The target is chorismate mutase from Nocardia.

Target sequence: MKALAVAAVSSIMLLSGQAGQAAAAPPTDSLDQLVGLLAARIGTADTVAEIKWAAAQQDSSQPVIDDPAREATIYDAMTQLGAQHGLPETWVRQVFAGQIDASKLVQRGLVTVWESGVAHAPTPTTDLAGIRPVIDRLNTSIIDEMSDRRAELTGPGCAARVTASVVAVGARQPDDLHQAALIQAAVPLCD

Starting minibinder sequence: MSDEILEEAVKIFKNKLDKLFDEFWEKNKDKSSKEKFKKMIEYLDEQLDDLIDTVYKFAEKNGLDEEDEAFLMLVLRFFILYFIARFFLKQ

Predicted structure:
């Protein structure tokens, strides 16, 4: 991931030299809060990867990133909660497929870096039982924000608003891997 | 820049990168992960001038100033990252 991102992007002089300038307060109708929740959920992927890596190191196995049973539980819970807010099931599933893919992307990228020895995995600060309630709360907040921003997400201009929010929130992400995950999570936001 | 112009740019860049990804993947899907990775970097490097030119042509067509053009270069960078994300997700 790191070497690839450098090789692919280093030829582009992207003028992000404005990094560190405070962004203007977002408009009240912006998608910055929703995209910020996506970024927060992506941040939990670091902890999940650390937990899975530590477990795999103890028994000399490979970290298991895919968890279809957990994923199915998330889809079922979120489509039920979305239905309580009047959100279409297919749209909710589409959004959470992006969330799950973004989390897996971060986990795979971190495992790759740790396997290569380029960096060492931090010791996890909790276990899956500790992090999953945090993820579940973020999932609920994402549904609530989708409901609050439904007009912006289903109307014209959604792609422009998502893009502007991804740029604003993405500027605060720690690295290219987390930026890529944020984009992956945000692409399916428009209904 | 208006939301309408930005939305048009986003559609153009996404369609272009999706088409490039499908071409790349079809040519390379049967290669090893290491070989696919190397080929992905080579492919993106080969396409870079055309991708940058797409931004310049779009900015010229729509009369965008230097600030808006720079913003679209940043948007293009995000679609390149999206391409790379799709590679790792399909592995």

All structures and binding outcomes described here are computational predictions, and none has been measured.

## Variant 1: E7D

With E7D, in the binder's first helix, the modelled interface deteriorates. E7 hydrogen-bonds to the backbone of target G157 and rests against G157 and A159. The shorter aspartate keeps that bond and adds one to A160, but leaves A159, and binder F88 loses its backbone hydrogen bond to target R108. These losses may outweigh the gain.

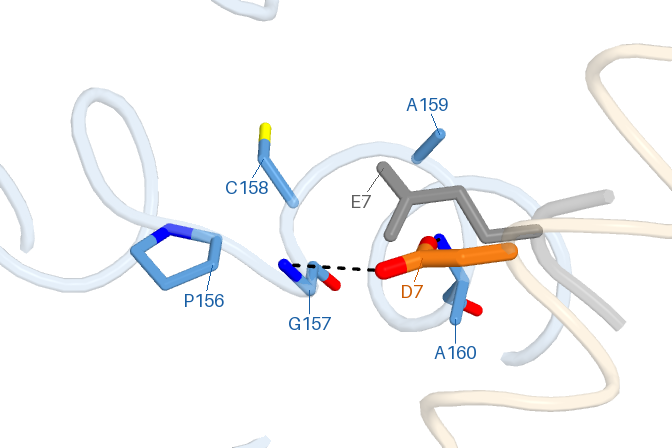
E7D beside target residues P156 to A160, with the old side chain gray, the new one orange and the target blue. In every panel, a dashed line is a polar contact in that particular model; the text goes by what most predictions agree on, which may be fewer bonds.

## Variant 2: L81F

L81F, in the third helix, ranks far worse. Leucine sits against target A180 and I183, while phenylalanine also reaches V9, M13, D176 and Q179. More contact is not necessarily a better fit: the ring may be too bulky here.

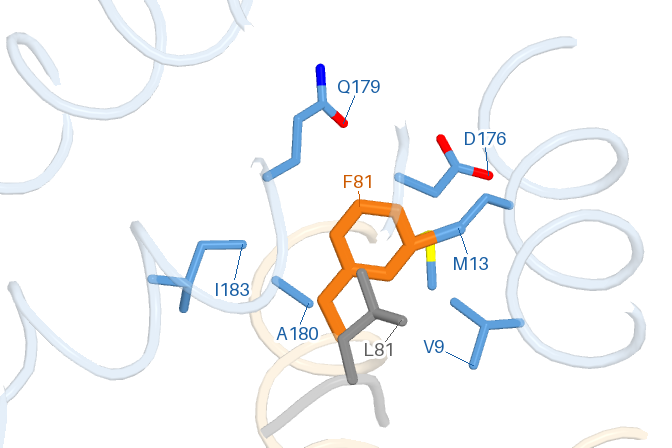
L81F with target V9, M13, D176, Q179, A180 and I183.

## Variant 3: Y82Q

The Y82Q variant is predicted to bind much worse. Tyrosine lies across target I183, Q184 and V187, a largely nonpolar patch suited to a broad ring. With glutamine the binder cannot be placed reliably, so its new contacts are unknown.

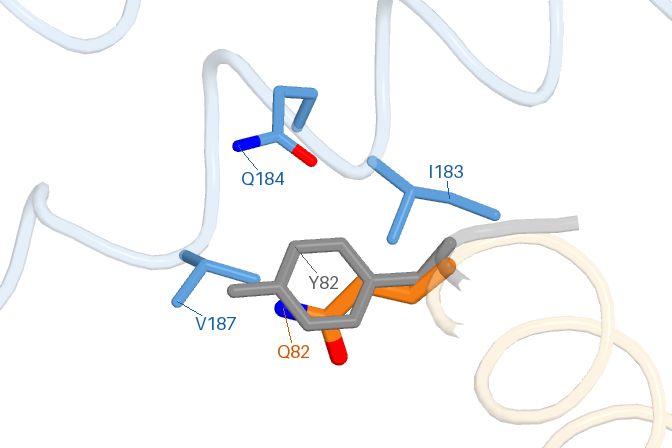
Y82Q with target I183, Q184 and V187.

## Variant 4: L89K

L89K, near the end of the third helix, makes the modelled interface deteriorate sharply. Leucine touches target D101, L105 and Q184. Lysine forms a salt bridge with D101 but abandons the other two, and binder F88 loses its bond to target R108. The charge pair apparently cannot replace nonpolar packing.

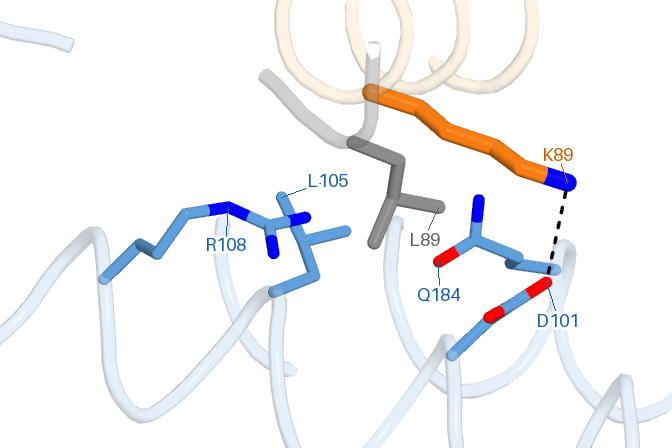
L89K with target D101, L105, R108 and Q184.

## Variant 5: L81V

L81V ranks far below the parent sequence. Valine still meets target A180 and I183, but binder D3 parts from target A160 and binder F88 loses its bond to R108. Shorter and less comfortable in a helix, valine may seat the binder differently.

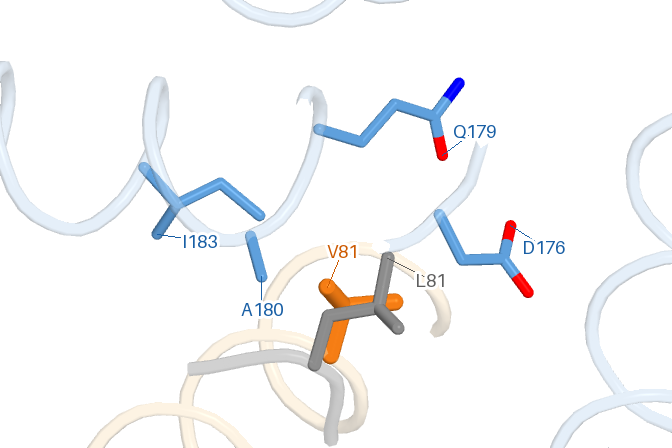
L81V with target D176, Q179, A180 and I183.

## Variant 6: F88I

With F88I, in the third helix, the modelled interface improves. Phenylalanine leans on target L4, whereas isoleucine meets L105 and keeps the backbone hydrogen bond to R108. Binder D3 loosens from target A160, but the compact side chain may fit better against the helix bearing L105. This variant becomes the parent sequence.

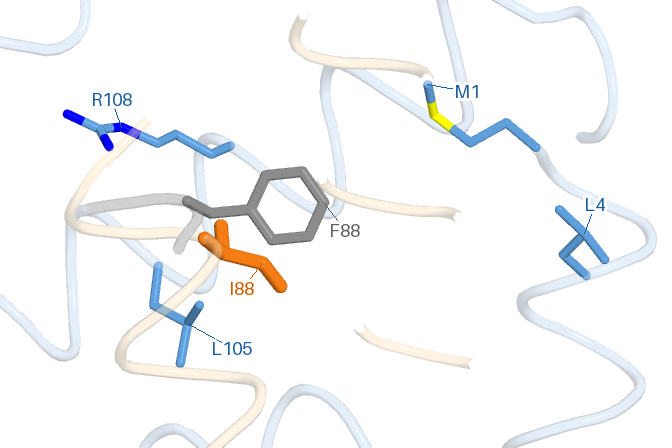
F88I with target M1, L4, L105 and R108.

## Variant 7: L76Y

L76Y, also in the third helix, is predicted to bind worse. Leucine only grazes target L15, and tyrosine finds no lasting partner. Elsewhere, binder D3, L48 and I84 gain contact with target A160, L15 and V9, respectively, so the contacts do not explain the decline.

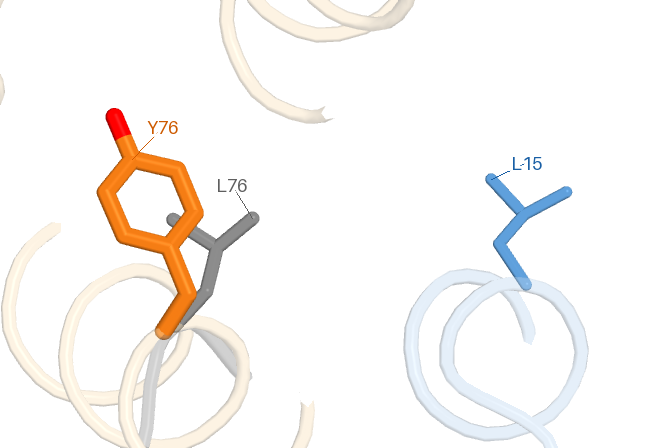
L76Y with target L15.

## Variant 8: E7Y

E7Y ranks much worse. In the current parent sequence, E7 hydrogen-bonds to the backbone of target A159 and A160, near the start of a helix, where an acidic group is often welcome. Tyrosine merely touches A159. Although binder D3 gains a salt bridge with target R161, binder A85 leaves L105, and I88 and L89 lose their bonds to R108. Glutamate's charge and reach together seem to matter.

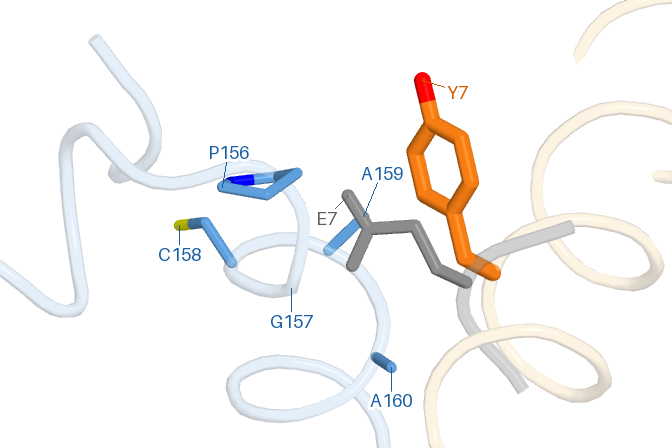
E7Y with target P156 to A160.

## Variant 9: L74W

The modelled interface deteriorates with L74W, in the third helix. Leucine spans target A19 and V167, while tryptophan gives up V167 and lies against A19 and G20. Binder F71 and F78 gain contact with target A164 and G170, but perhaps not enough to compensate.

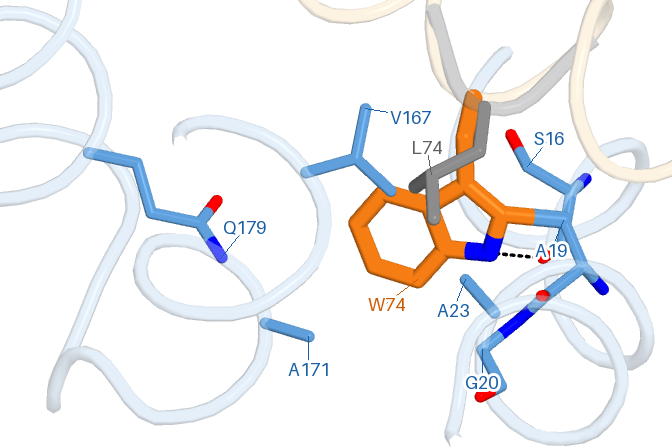
L74W with target S16, A19, G20, A23, V167, A171 and Q179.

## Variant 10: E67I

E67I, early in the third helix, ranks worse. Glutamate brushes target A22 and A23, and isoleucine is just as loosely placed by A22 and A24. Such faint contacts explain little, though a nonpolar side chain may be poorly suited to the interface's edge.

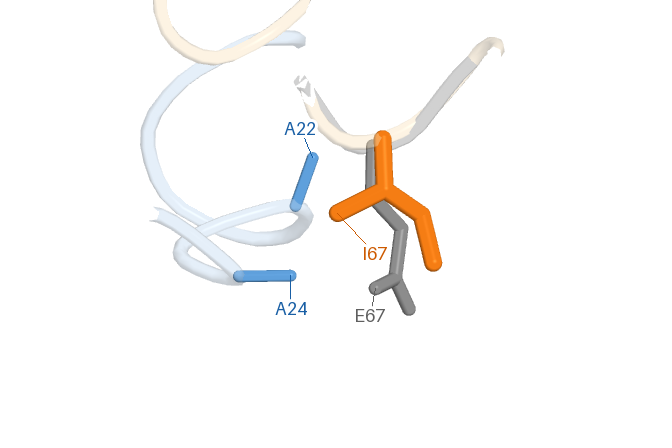
E67I with target A22 and A24.

## Variant 11: L81K

L81K is predicted to bind far worse. Lysine keeps target I183, leaves A180, and forms a salt bridge with D176 and a hydrogen bond to Q179. Binder R77 loses those same bonds, so lysine appears only to displace it. The binder also shifts, and its A85 leaves target L105.

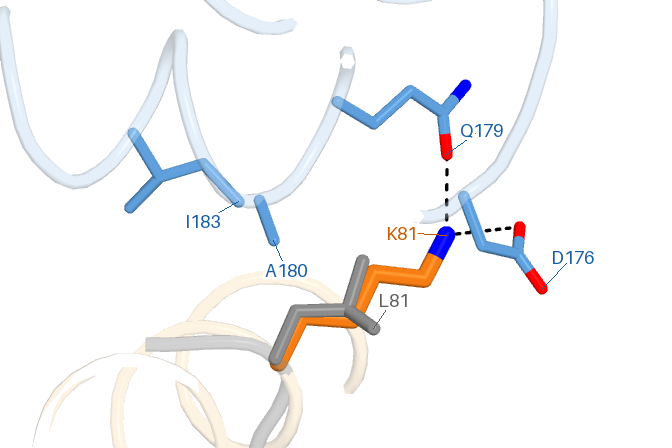
L81K with target D176, Q179, A180 and I183.

## Variant 12: I41V

I41V, in the second helix, ranks about level with the parent sequence and is not kept. Both side chains rest against target A8, suggesting that isoleucine's extra carbon contributes little.

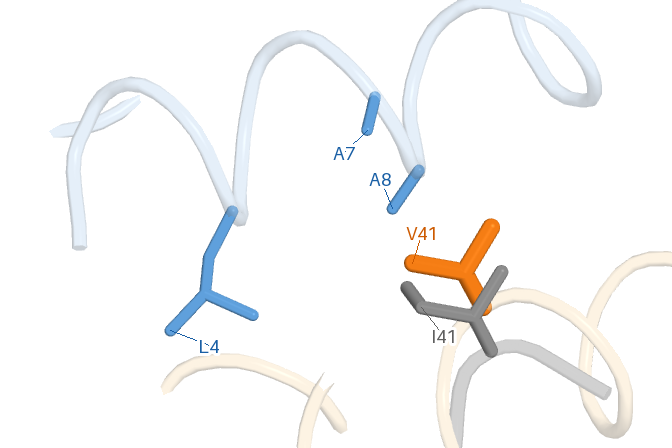
I41V with target L4, A7 and A8.

## Variant 13: D3E

D3E, at the start of the first helix, ranks better. Aspartate hardly reaches target A160, whereas glutamate lies against G157 and R161 and forms a salt bridge with R161. The added length probably brings the same charge within easier reach of the arginine. The change joins F88I in the parent sequence.

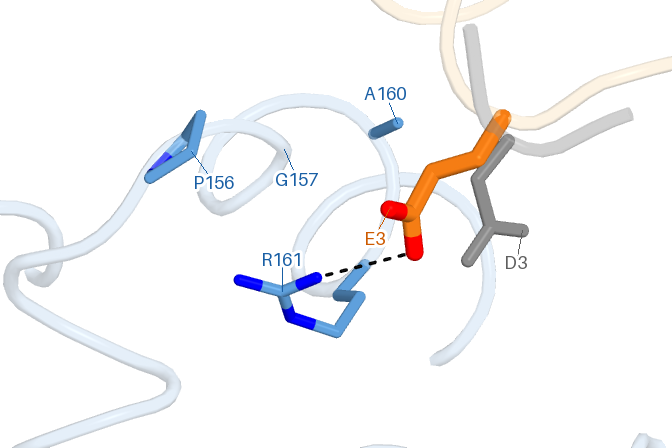
D3E with target P156, G157, A160 and R161.

## Variant 14: F71Q

F71Q, in the third helix, is predicted to bind worse. The ring covers target V167, while glutamine makes no consistent contact with the target. Losing that nonpolar cover is the likely cost.

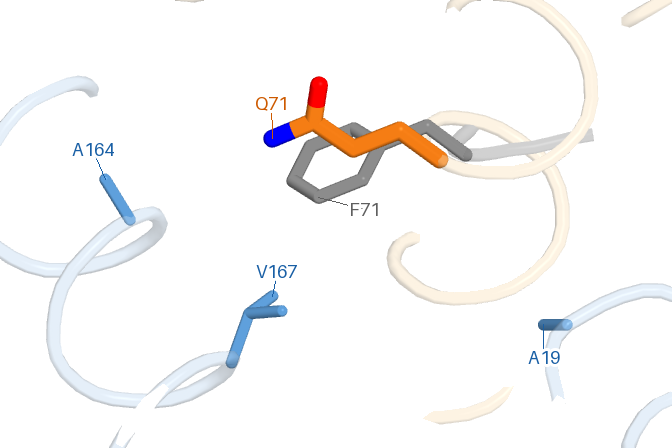
F71Q with target A19, A164 and V167.

## Variant 15: L89A

The modelled interface deteriorates greatly with L89A. Leucine now contacts target D101, K104, L105 and Q184, and its backbone bonds to R108. Alanine only skims Q184. The binder shifts, its A85 and I88 losing hold of target L105 and R108, respectively. Together with L89K, this suggests that leucine anchors this end of the helix.

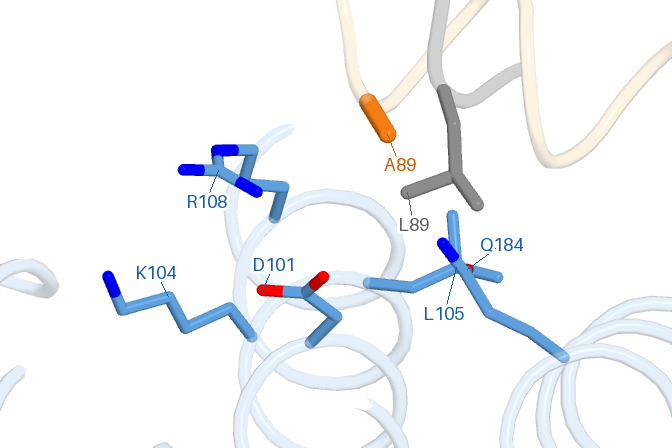
L89A with target D101, K104, L105, R108 and Q184.

## Variant 16: L74E

L74E improves the modelled interface. Glutamate lets go of target A19 but, unlike tryptophan, stays against V167. Binder E7, K14 and F78 gain contact with target A160, V187 and Q179, respectively, while L81 loses I183. Glutamate forms no salt bridge with the target, so the benefit may come from a small resettling of the binder. The change is carried into the parent sequence.

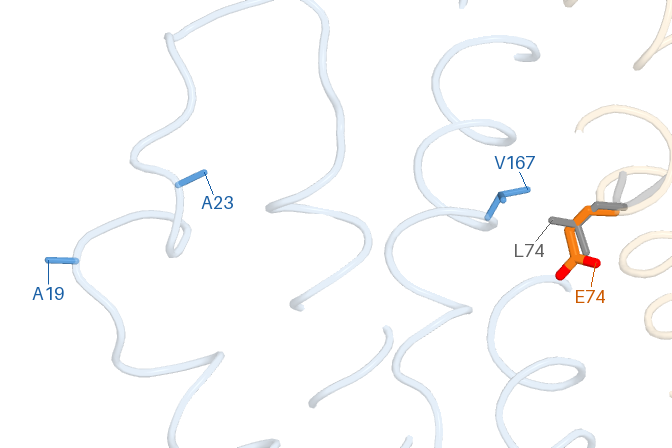
L74E with target A19, A23 and V167.

## Variant 17: Y82M

Y82M ranks far worse. Methionine keeps target I183 and V187 but loses Q184. Binder L81 regains I183, yet K14 leaves target V187, and both F78 and L81 leave Q179. As neither glutamine nor methionine substitutes well, tyrosine's broad, rigid shape seems important.

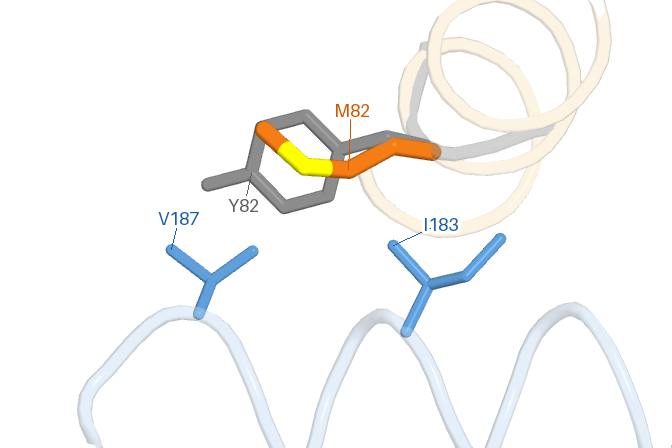
Y82M with target I183 and V187, the old binder laid onto the new pose.

## The resulting design

The best design is variant 16, which carries D3E, L74E and F88I. It ranks far better than the starting minibinder, and its interface is predicted with confidence.

Final sequence: MSEEILEEAVKIFKNKLDKLFDEFWEKNKDKSSKEKFKKMIEYLDEQLDDLIDTVYKFAEKNGLDEEDEAFLMEVLRFFILYFIARFILKQ

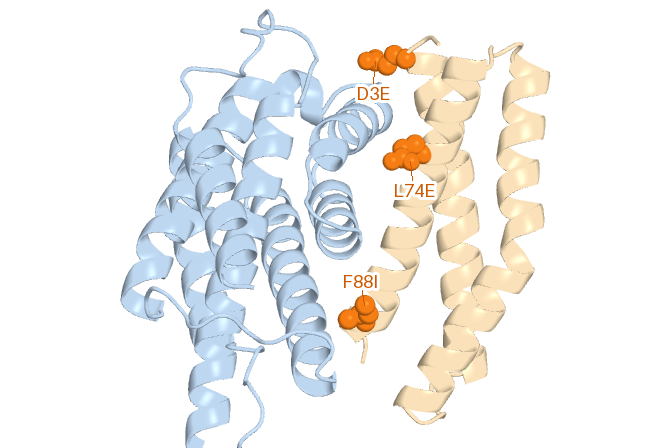
The whole final complex, with the target pale blue, the binder pale orange and the side chains that differ from the start as orange spheres.

## What this target wants from a binder

The predictions favor a closely fitted, largely nonpolar face on the binder's third helix. They prefer tyrosine at 82 across target I183, Q184 and V187, and leucine at 89 against L105 and its neighbours. At 81, near target A180, leucine does much better than the larger, smaller and charged alternatives tried. Phenylalanine at 71 covers target V167, and isoleucine at 88 suits L105 and R108. Binder V75, R77, F78 and A85 complete this face, with R77 pairing with target D176, though none was varied.

Glutamate is favored at three binder positions: at 3 it reaches target R161, despite lying near the like-charged D29; at 7 it bonds to the backbone of A159 and A160; and at 74 it stays against V167.

The predictions argue against trading fitted nonpolar contacts for salt bridges at 81 or 89, shrinking those leucines, or replacing the rings at 71 and 82 with flexible side chains. They also disfavor new aromatic bulk at 7, 74, 76 and 81, and isoleucine at the peripheral position 67.